Varying a nanobody against an actinomycete carrier domain

The surface that this nanobody covered on its target, a carrier domain-containing protein from Actinomycetes, consisted of a leucine-rich helix, a short strand and the neighboring loops, with acidic side chains among the hydrophobic ones. All structures and outcomes described here were computed, and none was tested by experiment.

The target sequence was: MTAPEAQVDTELRPRVVEAMTEVIARLSERDGPVTEDMDMADELGLSSSLGLELLLEVEERLGVQIDVENMRTDELRTVGQLATFIASHCRPW

The starting nanobody was: EVQLVESGGGLVQPGGSLTLSCAASGFTISDFVLAWYRQAPGKKRELVAYITSSGSPNYMKSVKGRFTISRDNAKNSVYLQMNSLRAEDTAVYYCAAFQFGGLSFYWGQGTLVTVSS

This is the structural model for those sequences.
């Protein structure tokens, strides 16, 4: 299941996934690896405040600004889905 | 109809203070993270502060110690107390509400703050 995306930056996406998994591992209190297919709320336990912190840290690590005004879809549930959104909806600072 | 309406902006001298208010209608802020963003002319919009649904505030480095975010769920409102204002704080300030599960991000129209002697 994919959201409509105008352009996914295929060089950026792996860097987004790496940053997200590292940040989630630090913010999450669960044991075990973080994988792209995991549900961020239901499996990883991310709250809205931790979700915002994740986005901010990804922006800082990658030097990008994520277009949060277009984050209005039920399709952004897993790590991989958010990574695809970020890779298609951001710009350099 | 969902609305966030900011007020309290204006012209103030360096070192001065302002309180921004943001009133929400069409939804209840209780479960939302509430935030203030700002955008100076020719610059990207940047997060200034946010406050969790449980009332825990967080600030970006440039405003920590000078700005205070608060929420009043009974009045469906969020506030930004800005002290020790500097010329660099001149921007349009936007109120935002964010909910991660089911992803909603609501945005206000903005209120202008000008810090100038």
């Amino acid at each position: 299941m994919t959201a409509p995306e105008a352009q996914v930056d295929t060089e950026l996406r792996p860097r987004v996934v790496e940053a997200m998994t590292e940040v989630i591992a630090r913010l999450s209190e669960r044991d075990g690896p973080v994988t792209e297919d995991m549900d961020m709320a239901d499996e990883l336990g991310l709250s809205s405040s931790l979700g915002l912190e994740l986005l901010l840290e990804v922006e800082e690590r990658l030097g990008v600004q994520i277009d949060v005004e277009n984050m209005r879809t039920d399709e952004l549930r897993t790590v991989g889905q958010l990574a695809t959104f970020i890779a298609s909806h951001c710009r350099p600072w | 109809e969902v609305q966030l309406v900011e007020s309290g902006g204006g012209l103030v001298q360096p070192g001065g203070s302002l309180t921004l208010s943001c009133a929400a209608s069409g939804f209840t802020i209780s479960d939302f993270v509430l935030a203030w963003y700002r955008q100076a002319p020719g610059k990207k919009r940047e997060l200034v502060a946010y406050i969790t649904s449980s009332g825990s505030p967080n600030y970006m480095k440039s405003v920590k110690g000078r700005f205070t975010i608060s929420r009043d769920n009974a009045k469906n409102s969020v506030y930004l107390q800005m002290n020790s204002l500097r010329a660099e704080d001149t921007a349009v300030y936007y109120c935002a509400a964010f909910q991660f599960g089911g992803l909603s991000f609501y945005w206000g129209q903005g209120t202008l703050v000008t810090v100038s002697s």

Residues were numbered sequentially along each chain, without an antibody numbering scheme. At the start, the nanobody's CDR1 and CDR2 loops met the target helix around Ser48 to Leu56, while CDR3 stretched from target Met40 across to Met71 and Leu76. Framework residues added contacts with target Leu56, Gln65, Glu69 and Trp93. Each mutant was compared with the parent sequence, meaning the best design up to that point.

T52H/F100V changed two nanobody loops together. Thr52 in CDR2 had rested against target Ser49, while Phe100 in CDR3 had touched target Met40, Ser48 and Gly51 and formed a backbone hydrogen bond to Ser48. The result was a predicted loss. The mutant could not be placed reliably on the target. Valine may have been too short, or histidine too bulky, but the two effects could not be separated.

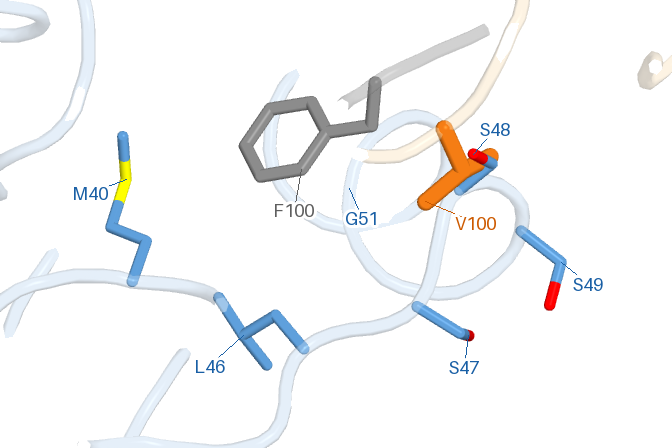
F100V is overlaid on the parent pose near target Met40, Ser48 and Gly51, with the old side chain gray, the new one orange and target residues blue. Dashes in these pictures mark polar contacts in a single prediction; the text counts only contacts that most of the models share.

Y50I replaced a CDR2 tyrosine that lay against target Leu52 and Leu56 and hydrogen-bonded to Glu53. A predicted loss followed, with no dependable binding arrangement. Isoleucine kept the hydrophobic character but lacked both the ring and the hydroxyl, so it probably could not serve the leucines and the glutamate together.

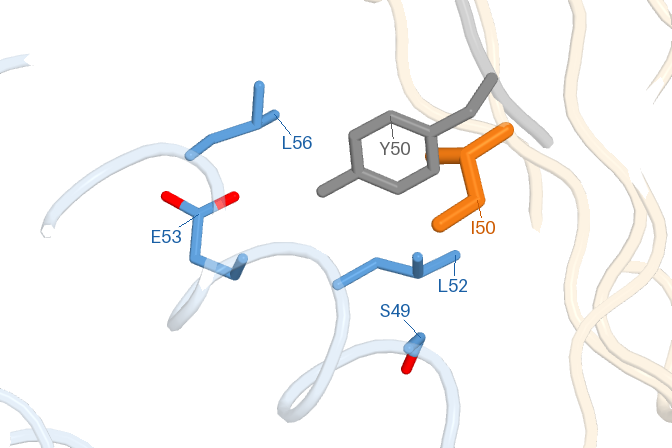
Y50I is shown beside target Leu52, Glu53 and Leu56.

V33T put a hydroxyl on a CDR1 side chain that had touched target Ser48 and Ser49. Predicted binding was essentially unchanged, and valine was kept. Thr33 hydrogen-bonded to target Ser48, and nanobody Arg45 picked up contacts with target Glu59, Gln65 and Ile66. The new hydrogen bond may only have repaid the cost of taking the hydroxyl out of water.

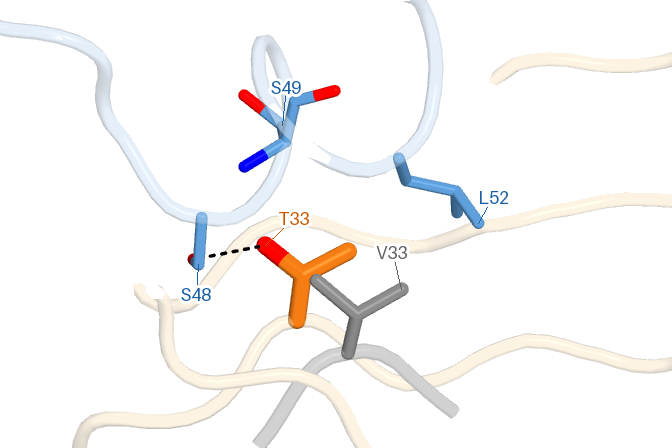
V33T is shown with target Ser48, Ser49 and Leu52.

Y50N/Q99L again removed the tyrosine facing target Leu52, Glu53 and Leu56, and also changed a CDR3 glutamine that only grazed target Ser48. The pair came out about level with the parent sequence and was not retained. Its placement was uncertain, so contacts offered no explanation. Asparagine might have preserved a useful polar group, or Leu99 might have offset a cost at position 50.

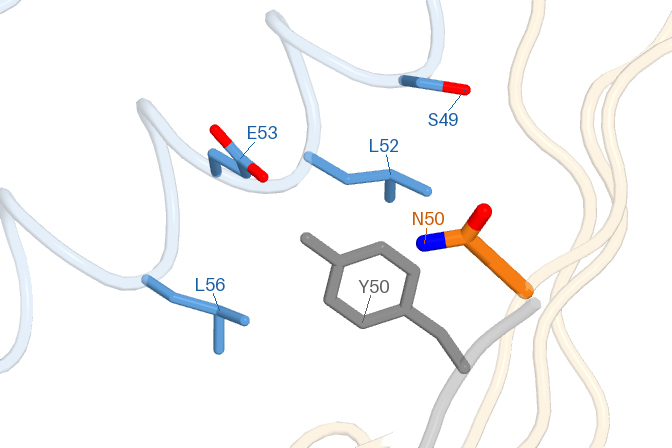
Y50N appears alongside target Ser49, Leu52, Glu53 and Leu56.

L103Y enlarged a CDR3 residue that sat against target Met71 and Leu76. It brought neither a predicted gain nor a loss, and leucine stayed. The tyrosine still touched target Leu76 but met Met40 in place of Met71, which suggested that the site had room for a ring and that one contact had been traded for a similar one.

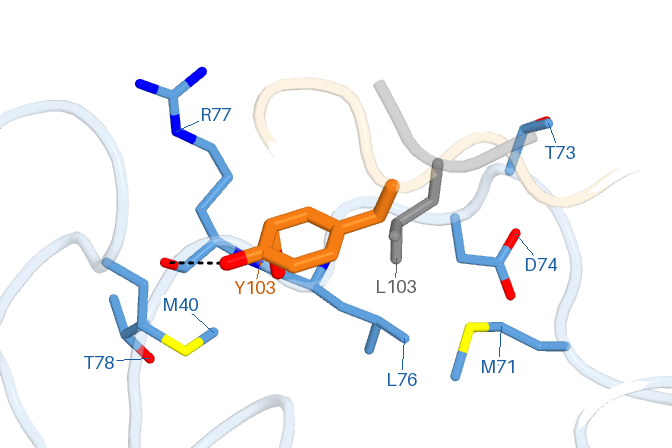
L103Y is shown among target Met40, Met71, Thr73 and Leu76.

Y50M offered a flexible, nonpolar chain where the tyrosine had covered target Leu52 and Leu56 and bonded to Glu53. This mutant registered a predicted loss and had no well-defined position on the target. As with isoleucine, hydrophobicity alone seemed insufficient at a site that included a carboxylate.

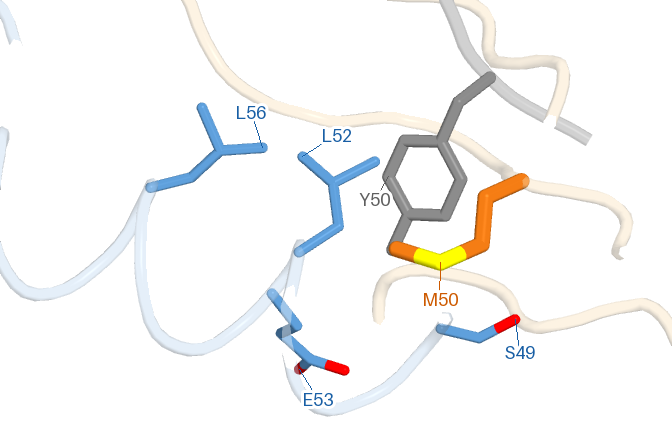
Y50M is drawn next to target Leu52, Glu53 and Leu56.

F100N exchanged the ring lying on target Met40, Ser48 and Gly51 for a small amide. The outcome was a predicted loss, leaving the starting design as the parent sequence. No trustworthy complex emerged, plausibly because a short polar side chain made a poor partner for the methionine.

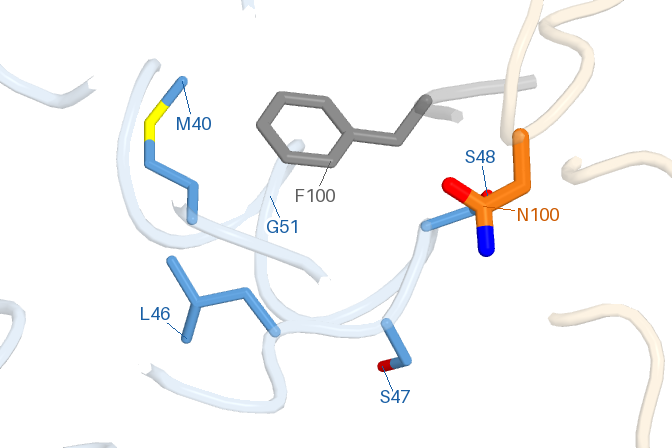
F100N is overlaid on the parent pose beside target Met40, Ser48 and Gly51.

F100L replaced the same ring, in contact with target Met40, Ser48 and Gly51, with a branched aliphatic side chain. It produced a large predicted gain and became the parent sequence. Leu100 kept the Met40 and Ser48 contacts, including the backbone hydrogen bond, and reached target Ala41 and Leu46 instead of Gly51. Nanobody Phe105 also came against target Leu52. Leucine probably fitted this hydrophobic corner more closely than a flat ring could, an example of shape mattering more than size.

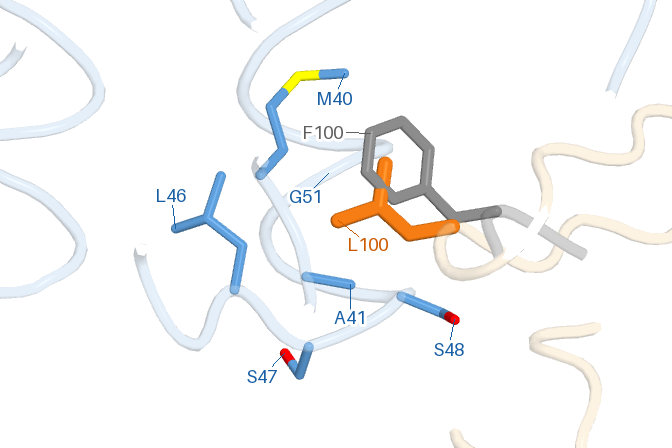
F100L is shown with target Met40, Ala41, Leu46 and Ser48.

L103I moved the branch point of the side chain touching target Met71 and Leu76, at a position whose backbone now paired with that of target Thr73. A predicted gain resulted, and the mutation was carried forward with F100L. Ile103 preserved those interactions, extended to target Leu82 and added a backbone hydrogen bond with Leu76. Side chains branched near the backbone favor extended conformations, which may have helped CDR3 lie along the target loop.

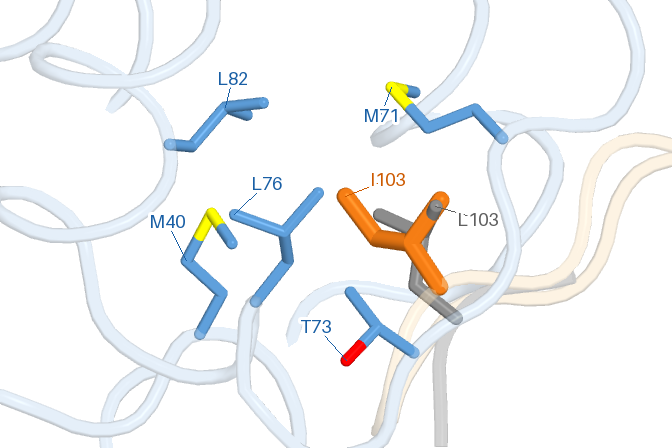
L103I is shown near target Met71, Thr73, Leu76 and Leu82.

F105R introduced a charge into CDR3 where phenylalanine had nestled among target Leu52, Leu55, Val68 and Met71, its backbone bonded to that of Met71. The predicted loss was large, and the mutant found no convincing placement. Burying a guanidinium group among nonpolar side chains would be costly, which was the likely cause.

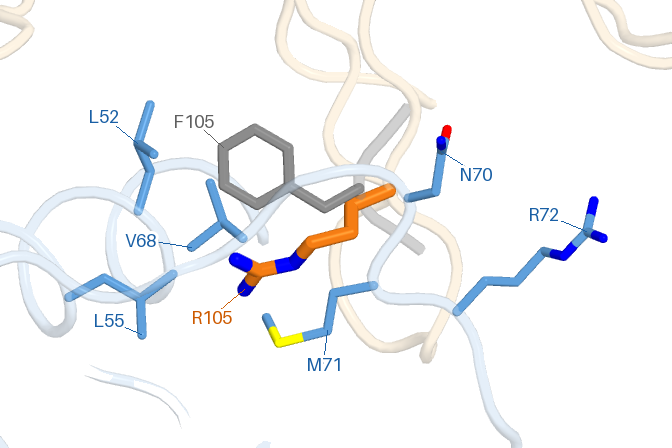
F105R is overlaid on the parent pose among target Leu52, Leu55, Val68 and Met71.

L100N substituted a polar residue of similar shape for the leucine contacting target Met40, Ala41, Leu46 and Ser48. It gave a large predicted loss, with no reliable model of the complex. Asparagine had now fallen short of both phenylalanine and leucine, suggesting that this position needed nonpolar chemistry as well as a suitable outline.

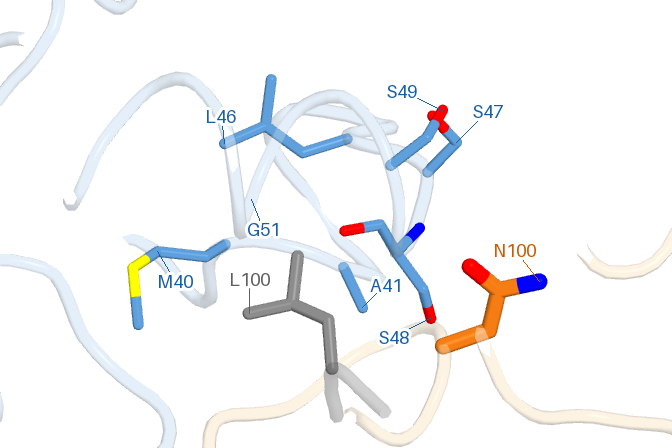
L100N is overlaid on the parent pose near target Met40, Ala41 and Leu46.

S104E lengthened and charged a CDR3 residue that had only brushed target Met71. A large predicted loss ensued. Glu104 made no lasting contact with the target, and nanobody Gly101 lost its backbone hydrogen bond to target Arg77. The glutamate may have disturbed the loop or been unwelcome near an acidic target, although the direct contacts did little to explain so large an effect.

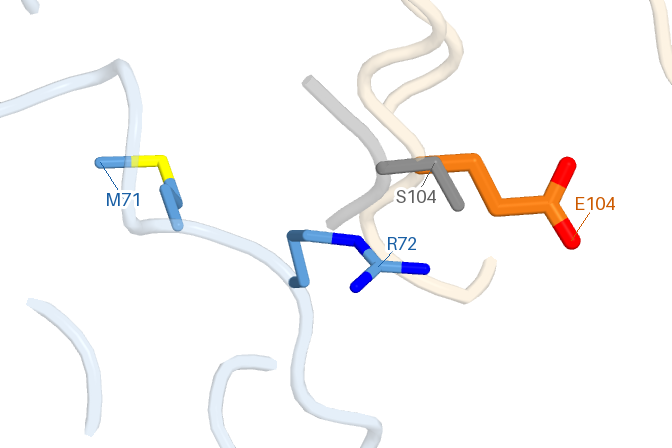
S104E is drawn beside target Met71 and Arg72.

Q99T/I103V shortened two CDR3 side chains. Gln99 had skimmed target Ser48, while Ile103 had touched target Met71, Leu76 and Leu82 and made backbone bonds with Thr73 and Leu76. Together the mutations caused a large predicted loss. Thr99 hydrogen-bonded to Ser48, but Val103 gave up the Leu82 contact and the bond with Leu76. Nanobody Gly101 also let go of target Arg77, as Phe105 did of target Leu55. Valine may have underfilled its site, though the change at position 99 could have contributed too.

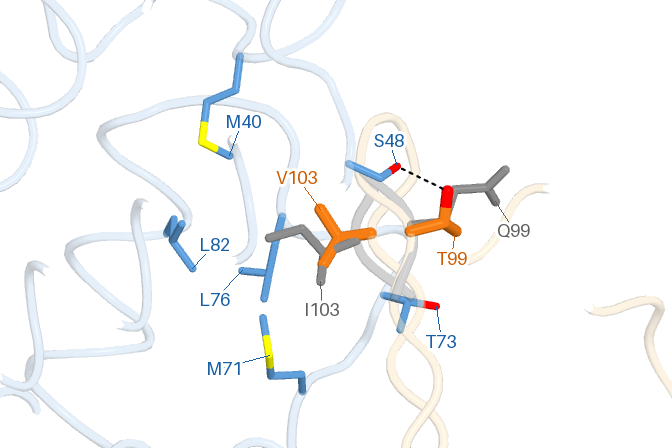
Q99T/I103V is shown with target Ser48, Met71, Leu76 and Leu82.

F98R/S104G altered a CDR3 ring lying across target Ser48, Gly51, Leu52 and Leu55, along with the serine at the edge of target Met71. This combination suffered a large predicted loss, and its binding geometry remained unresolved. Arginine probably suited the largely nonpolar helix face poorly, and glycine may have loosened the loop, but neither was tested alone.

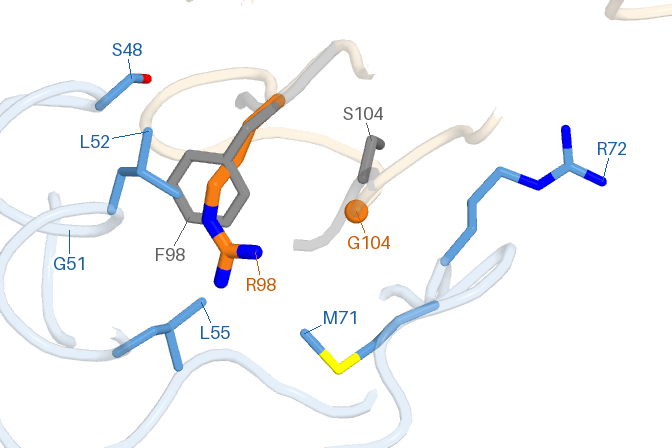
F98R/S104G is overlaid on the parent pose with target Gly51, Leu52, Leu55 and Met71.

G101R/I103F added a side chain to the CDR3 glycine whose backbone had bonded to target Arg77, and enlarged the isoleucine facing target Met71, Leu76 and Leu82. The pair yielded a predicted gain, and both mutations joined Leu100 in the parent sequence. Arg101 leaned on target Ala41 and formed a salt bridge with Asp42. Phe103 kept the hydrophobic contacts and also touched target Thr73, retaining the backbone bond there but not the one with Leu76. In the framework, Trp107 exchanged its packing on target Val68 for hydrogen bonds to that residue's backbone and to Asn70, while Arg45 lost its salt bridge with target Glu69. Charge pairing and fuller packing were both plausible reasons, and neither mutation could be credited alone.

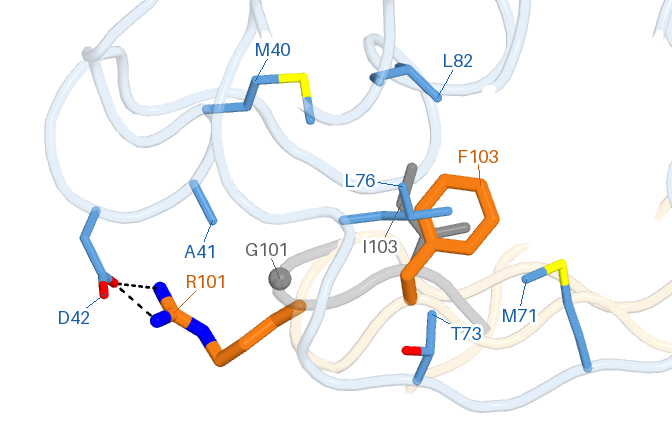
G101R/I103F is shown among target Ala41, Asp42, Met71, Leu76 and Leu82.

F105G removed the side chain that now rested on target Leu52, Leu55 and Val68, next to the backbone pairing with Met71. The consequence was a large predicted loss, without a credible bound arrangement. Since glycine brought no charge, the result suggested that the missing ring had also mattered in the arginine mutant.

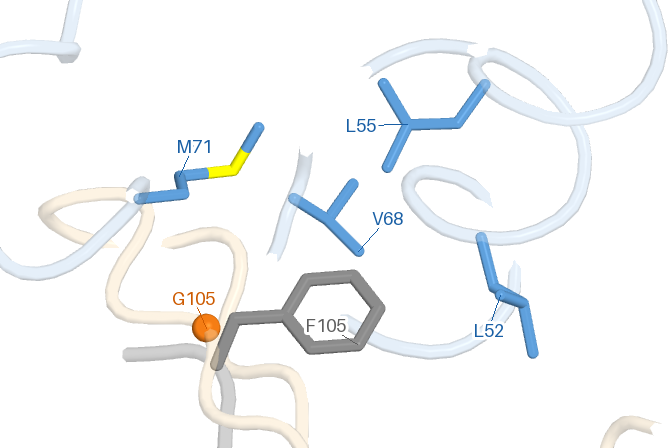
F105G is drawn with target Leu52, Leu55, Val68 and Met71.

Q99G stripped away the glutamine side chain, which had made only glancing contact with target Ser48. The mutant showed a large predicted loss. Gly99 remained just as peripheral, but other contacts shifted. Nanobody Leu100 left target Met40 and touched Ser47, while nanobody Phe103 moved onto Met40 and Tyr50 parted from target Ser49. Framework Arg45 regained target Glu69 but lost its bond to the Ile66 backbone. These exchanges did not clearly account for the outcome, and glycine may have made CDR3 too flexible to hold its neighbors in place.

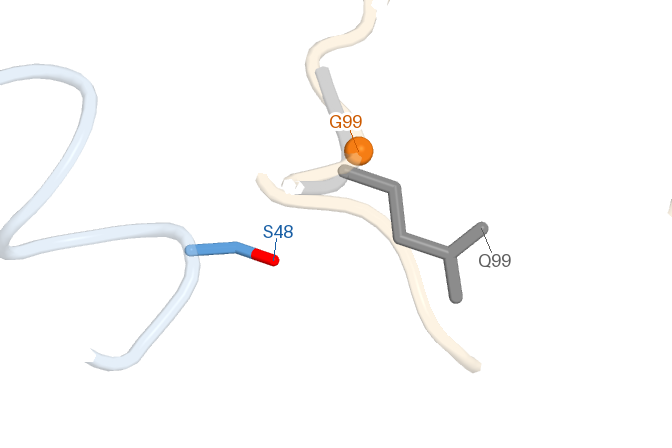
Q99G is shown next to target Ser48.

V33W/F98W placed tryptophans at two positions facing the same stretch of helix. Val33 had touched target Ser48 and Leu52, and Phe98 had covered those residues and Gly51. A large predicted loss came of it, and the mutant could not be positioned with confidence. Two indoles probably crowded this shared surface, although either might have been enough.

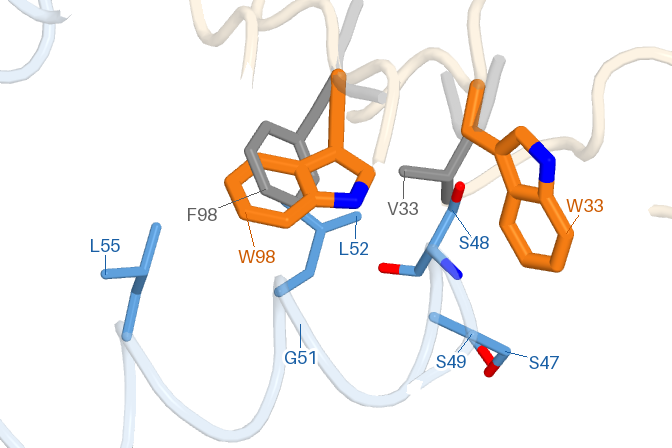
V33W/F98W appears beside target Ser48, Gly51, Leu52 and Leu55.

F103Q put an amide in place of the ring contacting target Met71, Thr73, Leu76 and Leu82. Relative to the parent sequence, this was a large predicted loss. Gln103 held on only to Thr73. Nanobody Phe105 lost target Leu52 and its backbone pairing with Met71, and Trp107 went from hydrogen bonding with target Val68 back to simple packing. A hydrophobic side chain at position 103 apparently helped to seat the adjoining stretch of the nanobody as well as filling its own site.

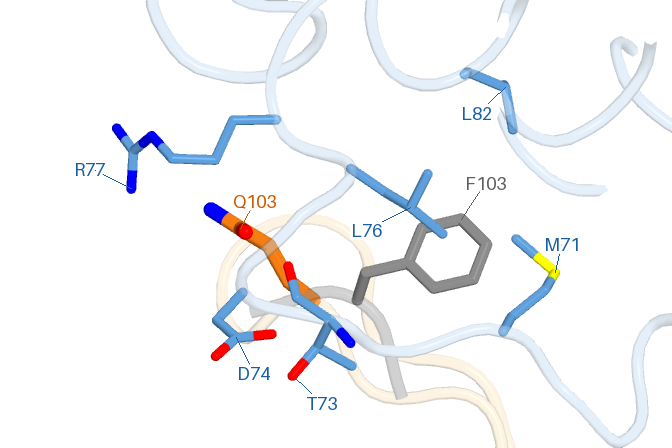
F103Q is shown among target Met71, Thr73, Leu76 and Leu82.

The best design overall carried F100L/G101R/L103F relative to the start. It represented a large predicted gain over that design and had a confidently modelled interface.

Its sequence was: EVQLVESGGGLVQPGGSLTLSCAASGFTISDFVLAWYRQAPGKKRELVAYITSSGSPNYMKSVKGRFTISRDNAKNSVYLQMNSLRAEDTAVYYCAAFQLRGFSFYWGQGTLVTVSS

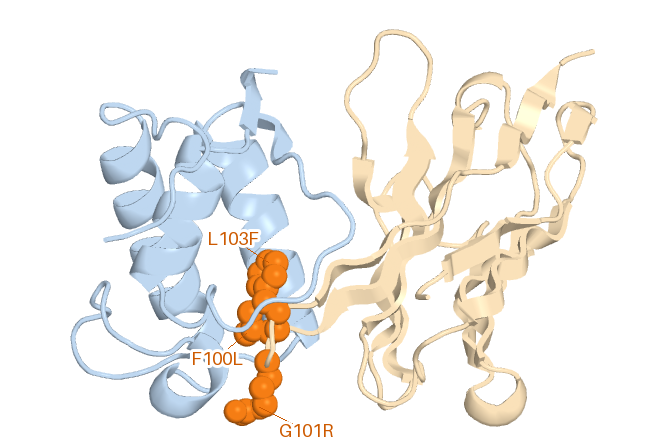
The whole final complex is shown with the target pale blue, the nanobody pale orange and the side chains that differ from the start as orange spheres.

Against this target, the predictions favored a CDR3 with well-fitted hydrophobic side chains. Phe98 and Phe105 covered the helix around target Leu52, and leucine was the best residue tried at position 100, beside target Met40, Ala41 and Leu46. Position 103 did best with a nonpolar side chain that reached target Leu82, either isoleucine or phenylalanine in company with Arg101, which paired with target Asp42. Backbone hydrogen bonds from positions 103 and 105 to target Thr73 and Met71 aligned the loop. Outside CDR3, the favored design kept a small residue at position 33 and a tyrosine at position 50 that could both pack on the helix and bond to target Glu53, supported by framework Lys44, Arg45, Leu47 and Trp107.

The predictions disfavored amides at nanobody positions 100 and 103, arginine or glycine at 105, and isoleucine or methionine at 50, as well as the paired mutations that put charge or extra bulk at 98. They also argued against glycine at 99 and glutamate at 104, positions that scarcely met the target but may have maintained the shape of the loop that did.